# A minibinder against an archaeal cofactor biosynthesis domain

A tryptophan in a loop near the end of the chain is the landmark of this site, with hydrophobic side chains, backbone groups and acidic residues nearby. The target is a dinitrogenase iron-molybdenum cofactor biosynthesis domain-containing protein from a Thermoproteota archaeon, and the binder is a helical protein of 90 residues. All structures and effects described here are predictions from a structural model, unverified by experiment.

Target sequence: MVRLVIPISRPRGFFSEIASKPGEIRQLAVVELGDTGALEEIGFLDTSNIHPEFLSEVFLELEPDAVLANPLDENAVALMLENGVVALAGDCKTLKDVIRAYLSGSLVPIVPWSDYDLERPLN

Starting binder: SKKEKLKKLRERLDELIEKAEELIKETEHPFKRNLFKKMLNKIIEKYKNVKDDDEEGLKELVLEAKYLVQVAKRYNEIAEKKKKKAKKKQ

Modelled complex:
Amino acid sequence: MVRLVIPISRPRGFFSEIASKPGEIRQLAVVELGDTGALEEIGFLDTSNIHPEFLSEVFLELEPDAVLANPLDENAVALMLENGVVALAGDCKTLKDVIRAYLSGSLVPIVPWSDYDLERPLN
Amino acid sequence: SKKEKLKKLRERLDELIEKAEELIKETEHPFKRNLFKKMLNKIIEKYKNVKDDDEEGLKELVLEAKYLVQVAKRYNEIAEKKKKKAKKKQ
């Protein structure tokens, strides 16, 4: 199964609203998708009492394959990359829209590099 | 020259795509492998449609491919460490 972790600003189950800024994050949705894209499980973790600077560690502890990184800053995105976690973004309002966008391949990676990084070797 | 720069970008992109294919073959987790494969297929499809003189489009593709290689490499390294750690506990 693929595990997606998605930051939520307003909990409403499947129609929960997506956070657009770190301070808006109130929950993390943990979505398990099967081989065919079947929704196997949705769980929610309340993070409203966690200071935004510690949320990156909570994301990583959930062992995601990919995260929706719309509300994440550059340092958090870089941390996802260093831990082999794909950081995705998209113009999605609700959790339903994120899952649909993931399955259709319309979410895009947040690439943390600029033109100056084009010729840098990987390592 | 612009022509030489475009040639170098295409050569770099070809190298990164080849490296991504190698890393994806090494990715043992079937769902993570499928995620990386979908990302690579999108890069290849964009590459087929990029105009020969679109320097900015080629730069974006190089960065996307570089990102895919790096994230897959980090995942494979971490997965390998977890395998070794699990064996020691047995």

Each variant is made from, and compared with, the current lead, which at first is the starting binder.

## 1. L16I and M39T

Together, L16I and M39T are expected to weaken binding greatly. The binder's Leu16, in helix 1, only grazes the target's Leu122, while Met39, in helix 2, rests on the target's Val86 and Pro109. The variant has no reliable bound position. A short, polar threonine may cover that hydrophobic patch poorly, but the two edits cannot be separated.

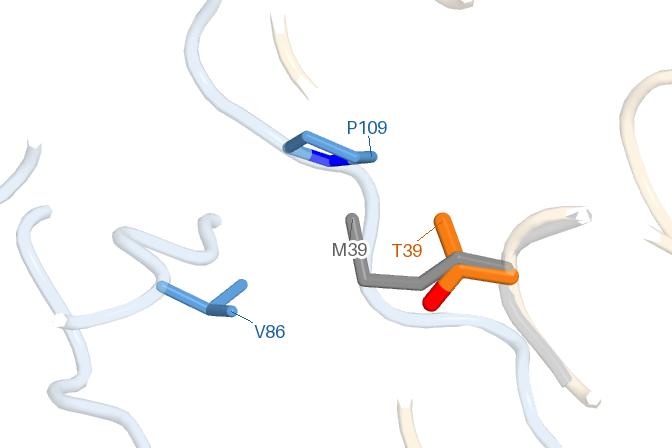
M39T laid onto the earlier design's pose near Val86 and Pro109, with the old side chain gray, the new one orange and target residues blue. In every panel, a dashed line is a polar contact in that particular model; the text counts only contacts that most of the models share.

## 2. K32V and Y75K

Note: K32V with Y75K is expected to strengthen the complex. In helix 2, valine keeps Lys32's contact with the target's Asp65 but gives up its hydrogen bonds to the backbone of Asp65 and Gly84. In helix 3, where Tyr75 hardly reaches Gly84, lysine lies against that residue and forms a salt bridge with Asp65. The binder's His29 also gains a hydrogen bond to the target's Met1 backbone. Neither edit can be credited alone, and both enter the current lead.

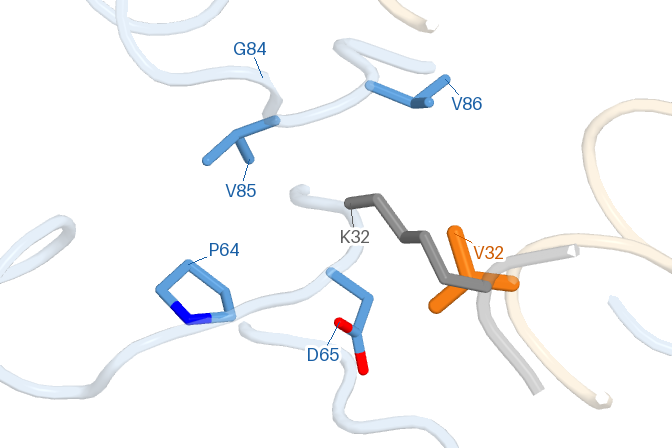
K32V beside the target's Asp65, Gly84 and Val86.

## 3. E64Q and K66R

If E64Q and K66R are applied, predicted binding goes down. Position 64 in helix 3 only brushes the target's Val111, before and after. Lys66 lies against the target's Trp113 and Leu122 and hydrogen-bonds to the backbone of Asp117 and Arg120. Arginine keeps the packing, loses those bonds and brings its charge close to Arg120. Repulsion is a plausible cause, though E64Q may contribute.

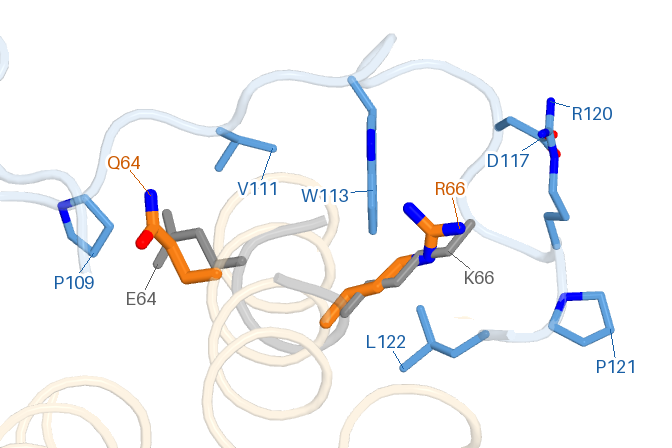
K66R and E64Q with the target's Val111, Trp113, Asp117, Arg120 and Leu122.

## 4. R74K

The R74K variant's predicted affinity seems about the same as that of the current lead. Both side chains reach from helix 3 to touch the target's Glu82 and form a salt bridge with it, so either cation appears to serve. Arg74 stays.

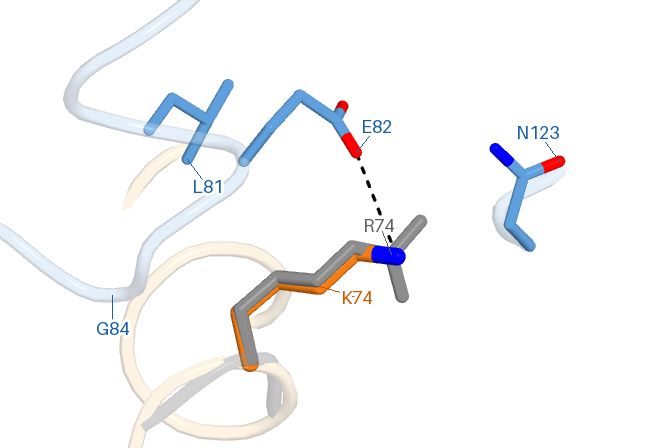
R74K near the target's Leu81 and Glu82.

## 5. E56F

E56F is expected to weaken binding. Glu56, in helix 3, sits near the like charge of the target's Asp115, so removing it might look helpful. Phenylalanine, however, finds no lasting partner, and the binder's Leu63 loses contact with the target's Trp113. An exposed ring may be a poor trade, but the contacts offer no firm explanation.

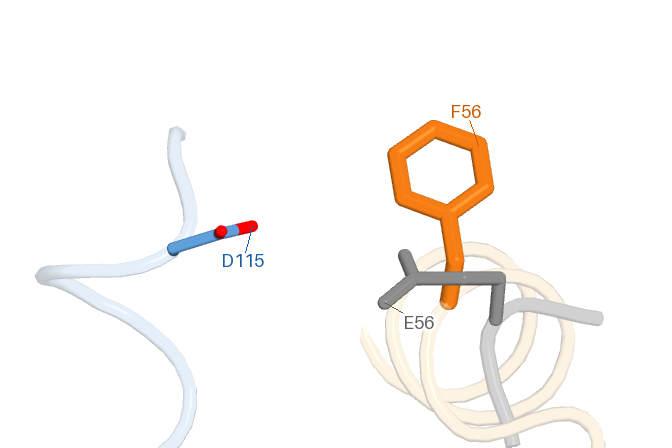
E56F near the target's Asp115.

## 6. L63V and V71A

Note: L63V with V71A is expected to weaken the complex severely. In helix 3, Leu63 meets the target's Trp113, Ser114, Asp117 and Leu118, and Val71 meets its Leu81, Gly84, Val85 and Val86. With both shortened, no dependable binding arrangement emerges, probably because too much close packing is lost.

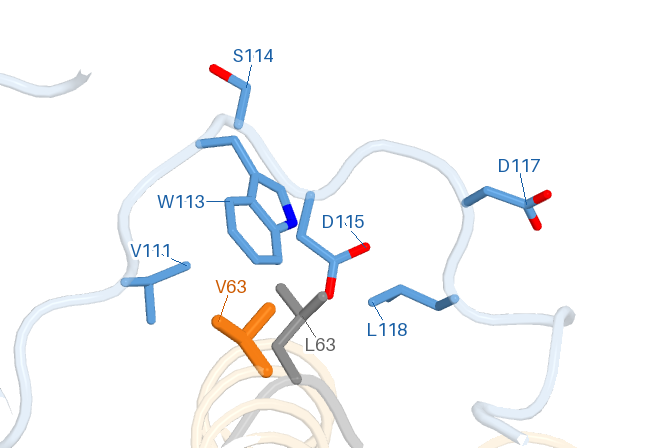
L63V with the target's Trp113, Ser114, Asp117 and Leu118.

## 7. Y67E

If Y67E is applied, predicted binding falls sharply. Tyr67, in the middle of helix 3, lies among the target's Leu81, Pro109, Val111, Pro112 and Trp113 and hydrogen-bonds to the Ala87 backbone. The glutamate variant cannot be placed with confidence. Exchanging an aromatic ring for a carboxylate in such nonpolar surroundings probably sacrifices packing and adds the cost of stripping water from a charge.

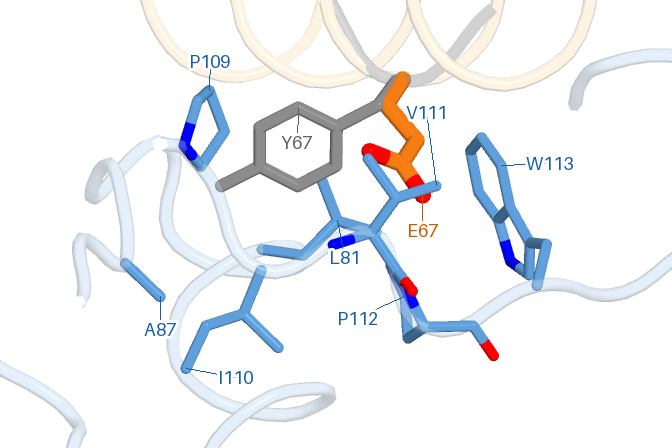
Y67E laid onto the earlier design's pose among the target's Leu81, Ala87, Pro109, Val111 and Trp113.

## 8. H29R

Compared with the current lead, the H29R variant appears to have higher predicted affinity. From the loop before helix 2, arginine preserves histidine's hydrogen bond to the target's Met1 backbone and adds a salt bridge with Asp65. Its length and dependable positive charge seem to suit this acidic spot. H29R is carried forward.

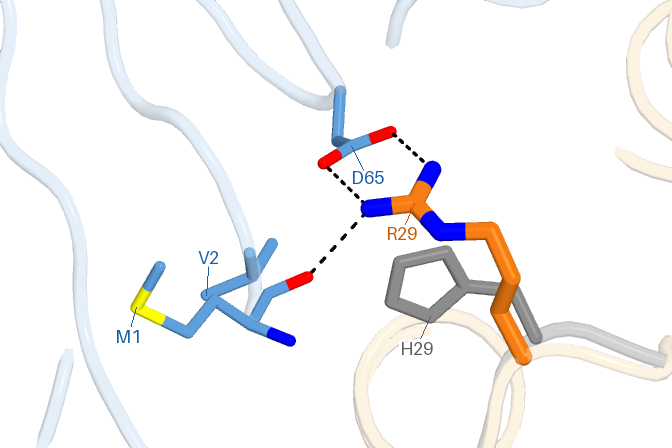
H29R beside the target's Met1, Val2 and Asp65.

## 9. L63V

L63V alone is expected to weaken binding. Valine keeps the target's Leu118 and picks up Val111, but no longer reaches Trp113, Ser114 or Asp117. New contacts from helix 1 apparently do not make up for leucine's reach. The milder loss suggests that V71A contributed in variant 6, although the current lead has since changed.

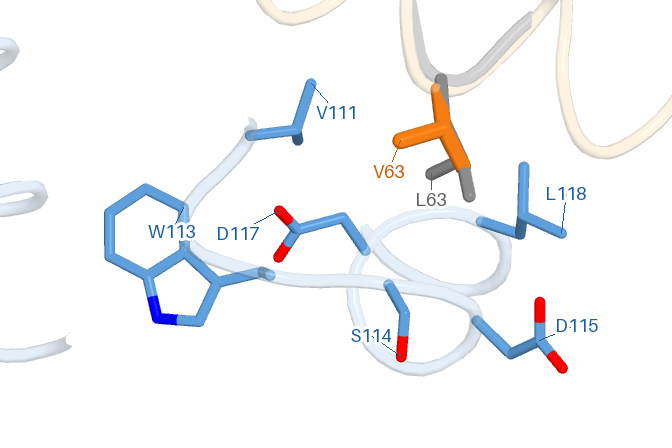
L63V with the target's Val111, Trp113 and Leu118.

## 10. V71Y

Note: V71Y is expected to weaken the complex greatly. Val71 sits against the target's Leu81 and the stretch from Gly84 to Val86, whereas tyrosine leaves the binder without a credible docked position. The space is probably too tight for a ring.

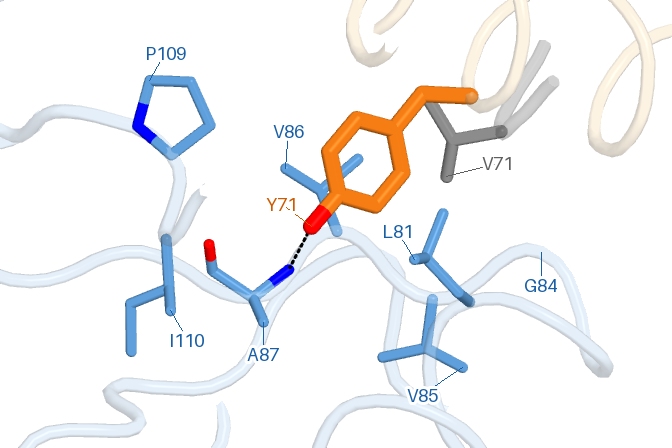
V71Y against the target's Leu81, Gly84, Val85 and Val86.

## 11. Y67L

If Y67L is applied, predicted binding drops steeply. Leucine still touches the target's Leu81 and Val111, but loses Pro109, Pro112 and the hydrogen bond to Ala87. Hydrophobicity alone seems insufficient here, where tyrosine also supplies length, a flat face and a hydroxyl.

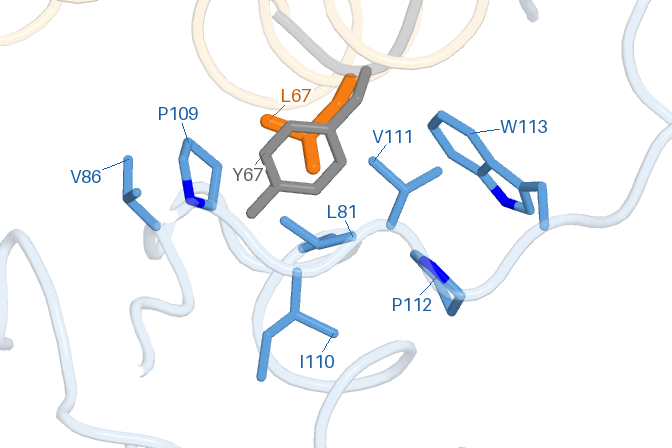
Y67L among the target's Leu81, Pro109, Val111 and Pro112.

## 12. F31A

The F31A variant's predicted affinity seems higher than that of the current lead. Near the start of helix 2, Phe31 rests on the target's Met1, Gly34 and Asp35. Alanine loses Gly34 but adds Val2, and its backbone hydrogen-bonds to Asp35. The binder's Pro30 now touches Asp35 too, and its Lys73 bonds to the target's Asn123. Removing the ring plausibly lets the helix settle closer. F31A joins the current lead.

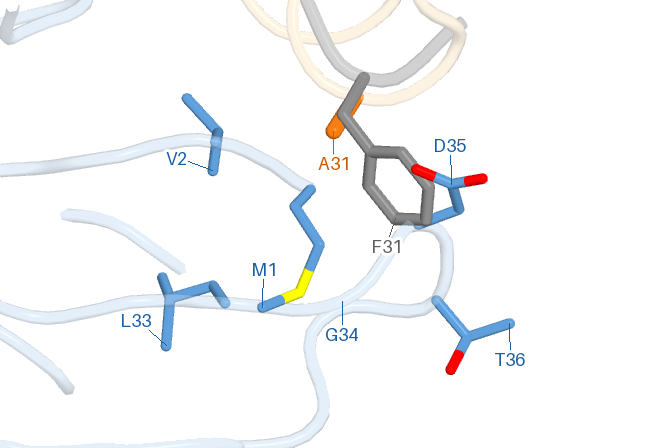
F31A near the target's Met1, Val2, Gly34 and Asp35.

## 13. K66L

K66L is expected to leave binding about as it is. Leucine touches the target's Trp113 and Arg120, but gives up Leu122 and lysine's hydrogen bonds to the backbone. The binder's Arg12 meanwhile bonds to the backbone of the target's Leu118 and Arg120, perhaps compensating. Lys66 stays, though its charge looks dispensable.

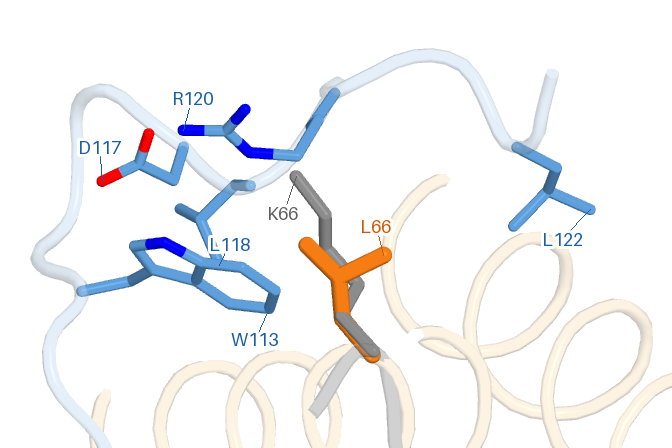
K66L with the target's Trp113, Arg120 and Leu122.

## 14. K75N

Note: K75N is expected to leave the complex essentially unchanged in strength. Asparagine replaces the salt bridge to the target's Asp65 with hydrogen bonds to that residue and to the Gly84 backbone. A neutral polar partner appears sufficient here, and Lys75 is retained.

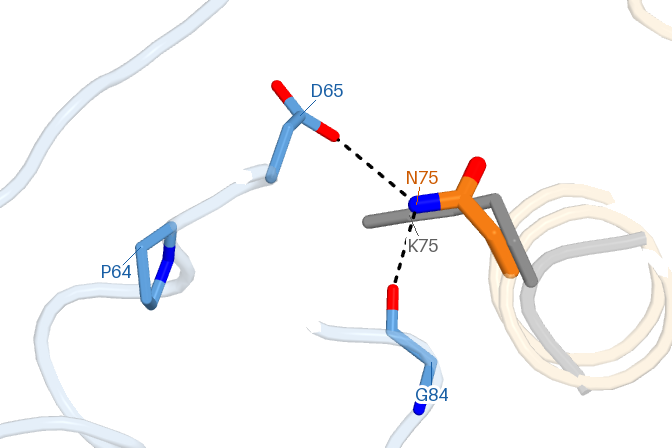
K75N beside the target's Asp65 and Gly84.

## 15. Y67R

If Y67R is applied, predicted binding goes down. Arginine keeps the target's Pro109 and Val111 and reaches Tyr116, but loses Leu81, Pro112, Trp113 and the bond to Ala87. Contacts along the binder's helix 2 also shift. A long side chain with a flat tip may partly imitate tyrosine, which would explain a smaller loss than with leucine or glutamate.

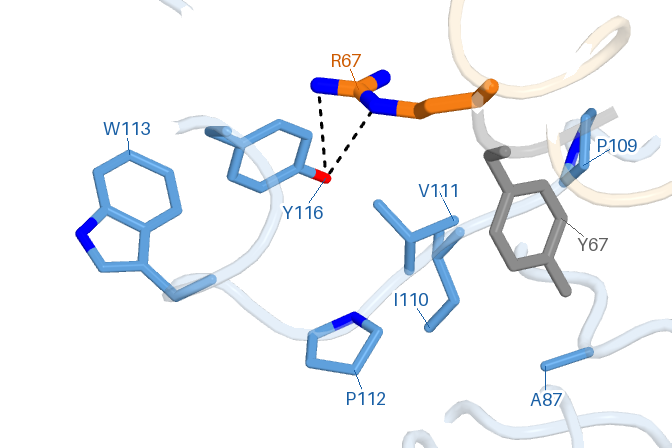
Y67R near the target's Pro109, Val111, Trp113 and Tyr116.

## 16. V71F

The V71F variant's predicted affinity appears far lower than that of the current lead. Phenylalanine touches the same target residues as valine, Leu81 and Gly84 through Val86, yet the binder's Leu35 loses the target's Val86 and its Ala31 no longer packs against Asp35. As with tyrosine, bulk is the likely problem: the ring may prop the partners apart.

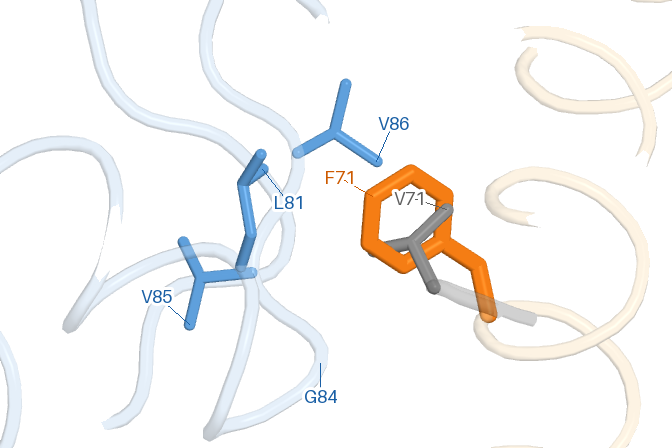
V71F against the target's Leu81, Gly84, Val85 and Val86.

## 17. N34R and Y67R

Together, N34R and Y67R are expected to weaken binding greatly. Asn34, in helix 2, scarcely meets the target's Asp35, while arginine there touches Thr36 and bonds to its backbone. Arg67 again loses the target's Leu81, Trp113 and Ala87, now bonding to the Pro109 backbone. Since Y67R alone costs less, N34R seems to deepen the loss, for reasons its contacts do not reveal.

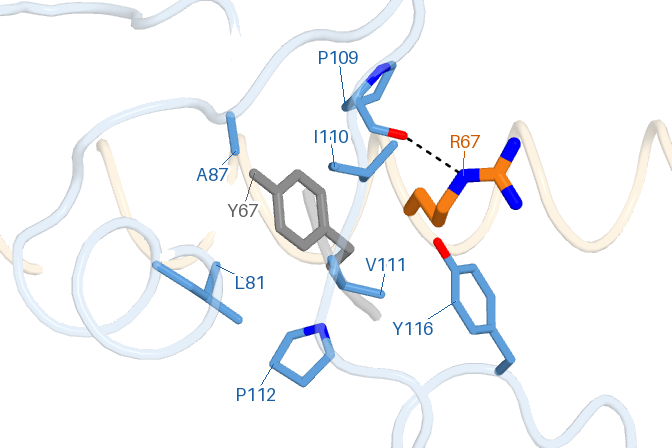
Y67R with the target's Pro109, Ile110, Val111 and Tyr116.

## 18. R12H

Note: R12H is expected to make little difference to the strength of the complex. In helix 1, arginine skims the target's Arg120 and histidine skims Leu118. Neither appears to bear much load, and Arg12 stays.

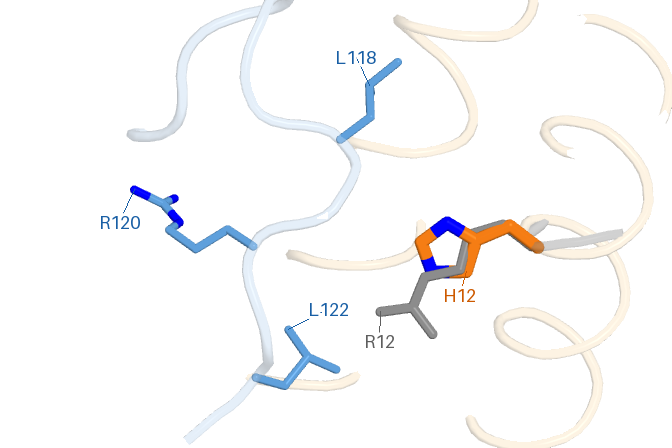
R12H near the target's Leu118 and Arg120.

## 19. K38L

If K38L is applied, predicted binding stays roughly flat. In helix 2, lysine's hydrogen bond to the target's Leu103 backbone gives way to leucine's contact with Gly105. The exchange looks even, and Lys38 is kept.

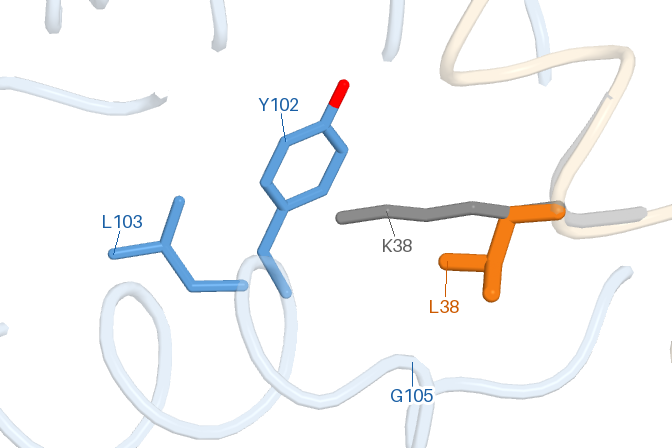
K38L beside the target's Leu103 and Gly105.

## The resulting design

The best design overall is variant 12, which carries H29R, F31A, K32V and Y75K. It has a confidently modelled interface and is predicted to bind far better than the starting binder.

Final binder: SKKEKLKKLRERLDELIEKAEELIKETERPAVRNLFKKMLNKIIEKYKNVKDDDEEGLKELVLEAKYLVQVAKRKNEIAEKKKKKAKKKQ

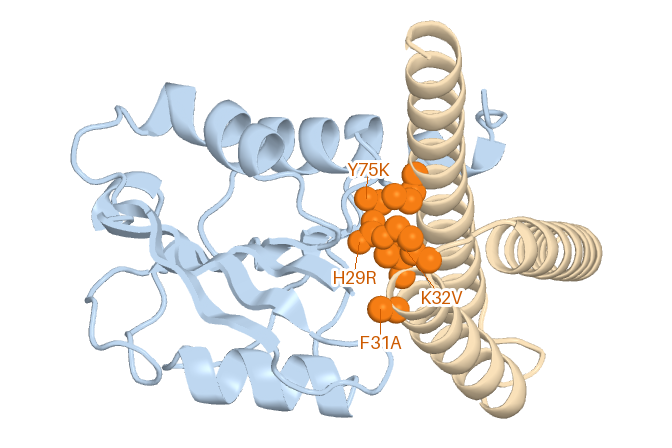
The final complex, with the target pale blue, the binder pale orange and side chains that differ from the start as orange spheres.

## What this target wants

The predictions favor a closely fitted core on the binder's helix 3. Tyrosine at 67 spans the target's Leu81, Pro109 and Trp113 and bonds to the Ala87 backbone. Compact valine at 71 fits against Gly84 through Val86, and leucine at 63 reaches Trp113 and Leu118. From helix 2, the binder's Leu35 and Met39 add hydrophobic cover over the target's Val86, though neither is tested alone.

At the rim, the predictions favor a small residue at binder position 31 and polar partners for the target's acids: arginine at 29 and lysine or asparagine at 75 for Asp65, and either arginine or lysine at 74 for Glu82. Binder positions 12, 38 and 66 each tolerate the single change tried alone.

They disfavor aromatic rings at 71, a shorter side chain at 63, phenylalanine at 56, and glutamate, leucine or arginine in place of Tyr67. Arginine at 34 or 66 also deserves caution, though each appears only in a pair of edits.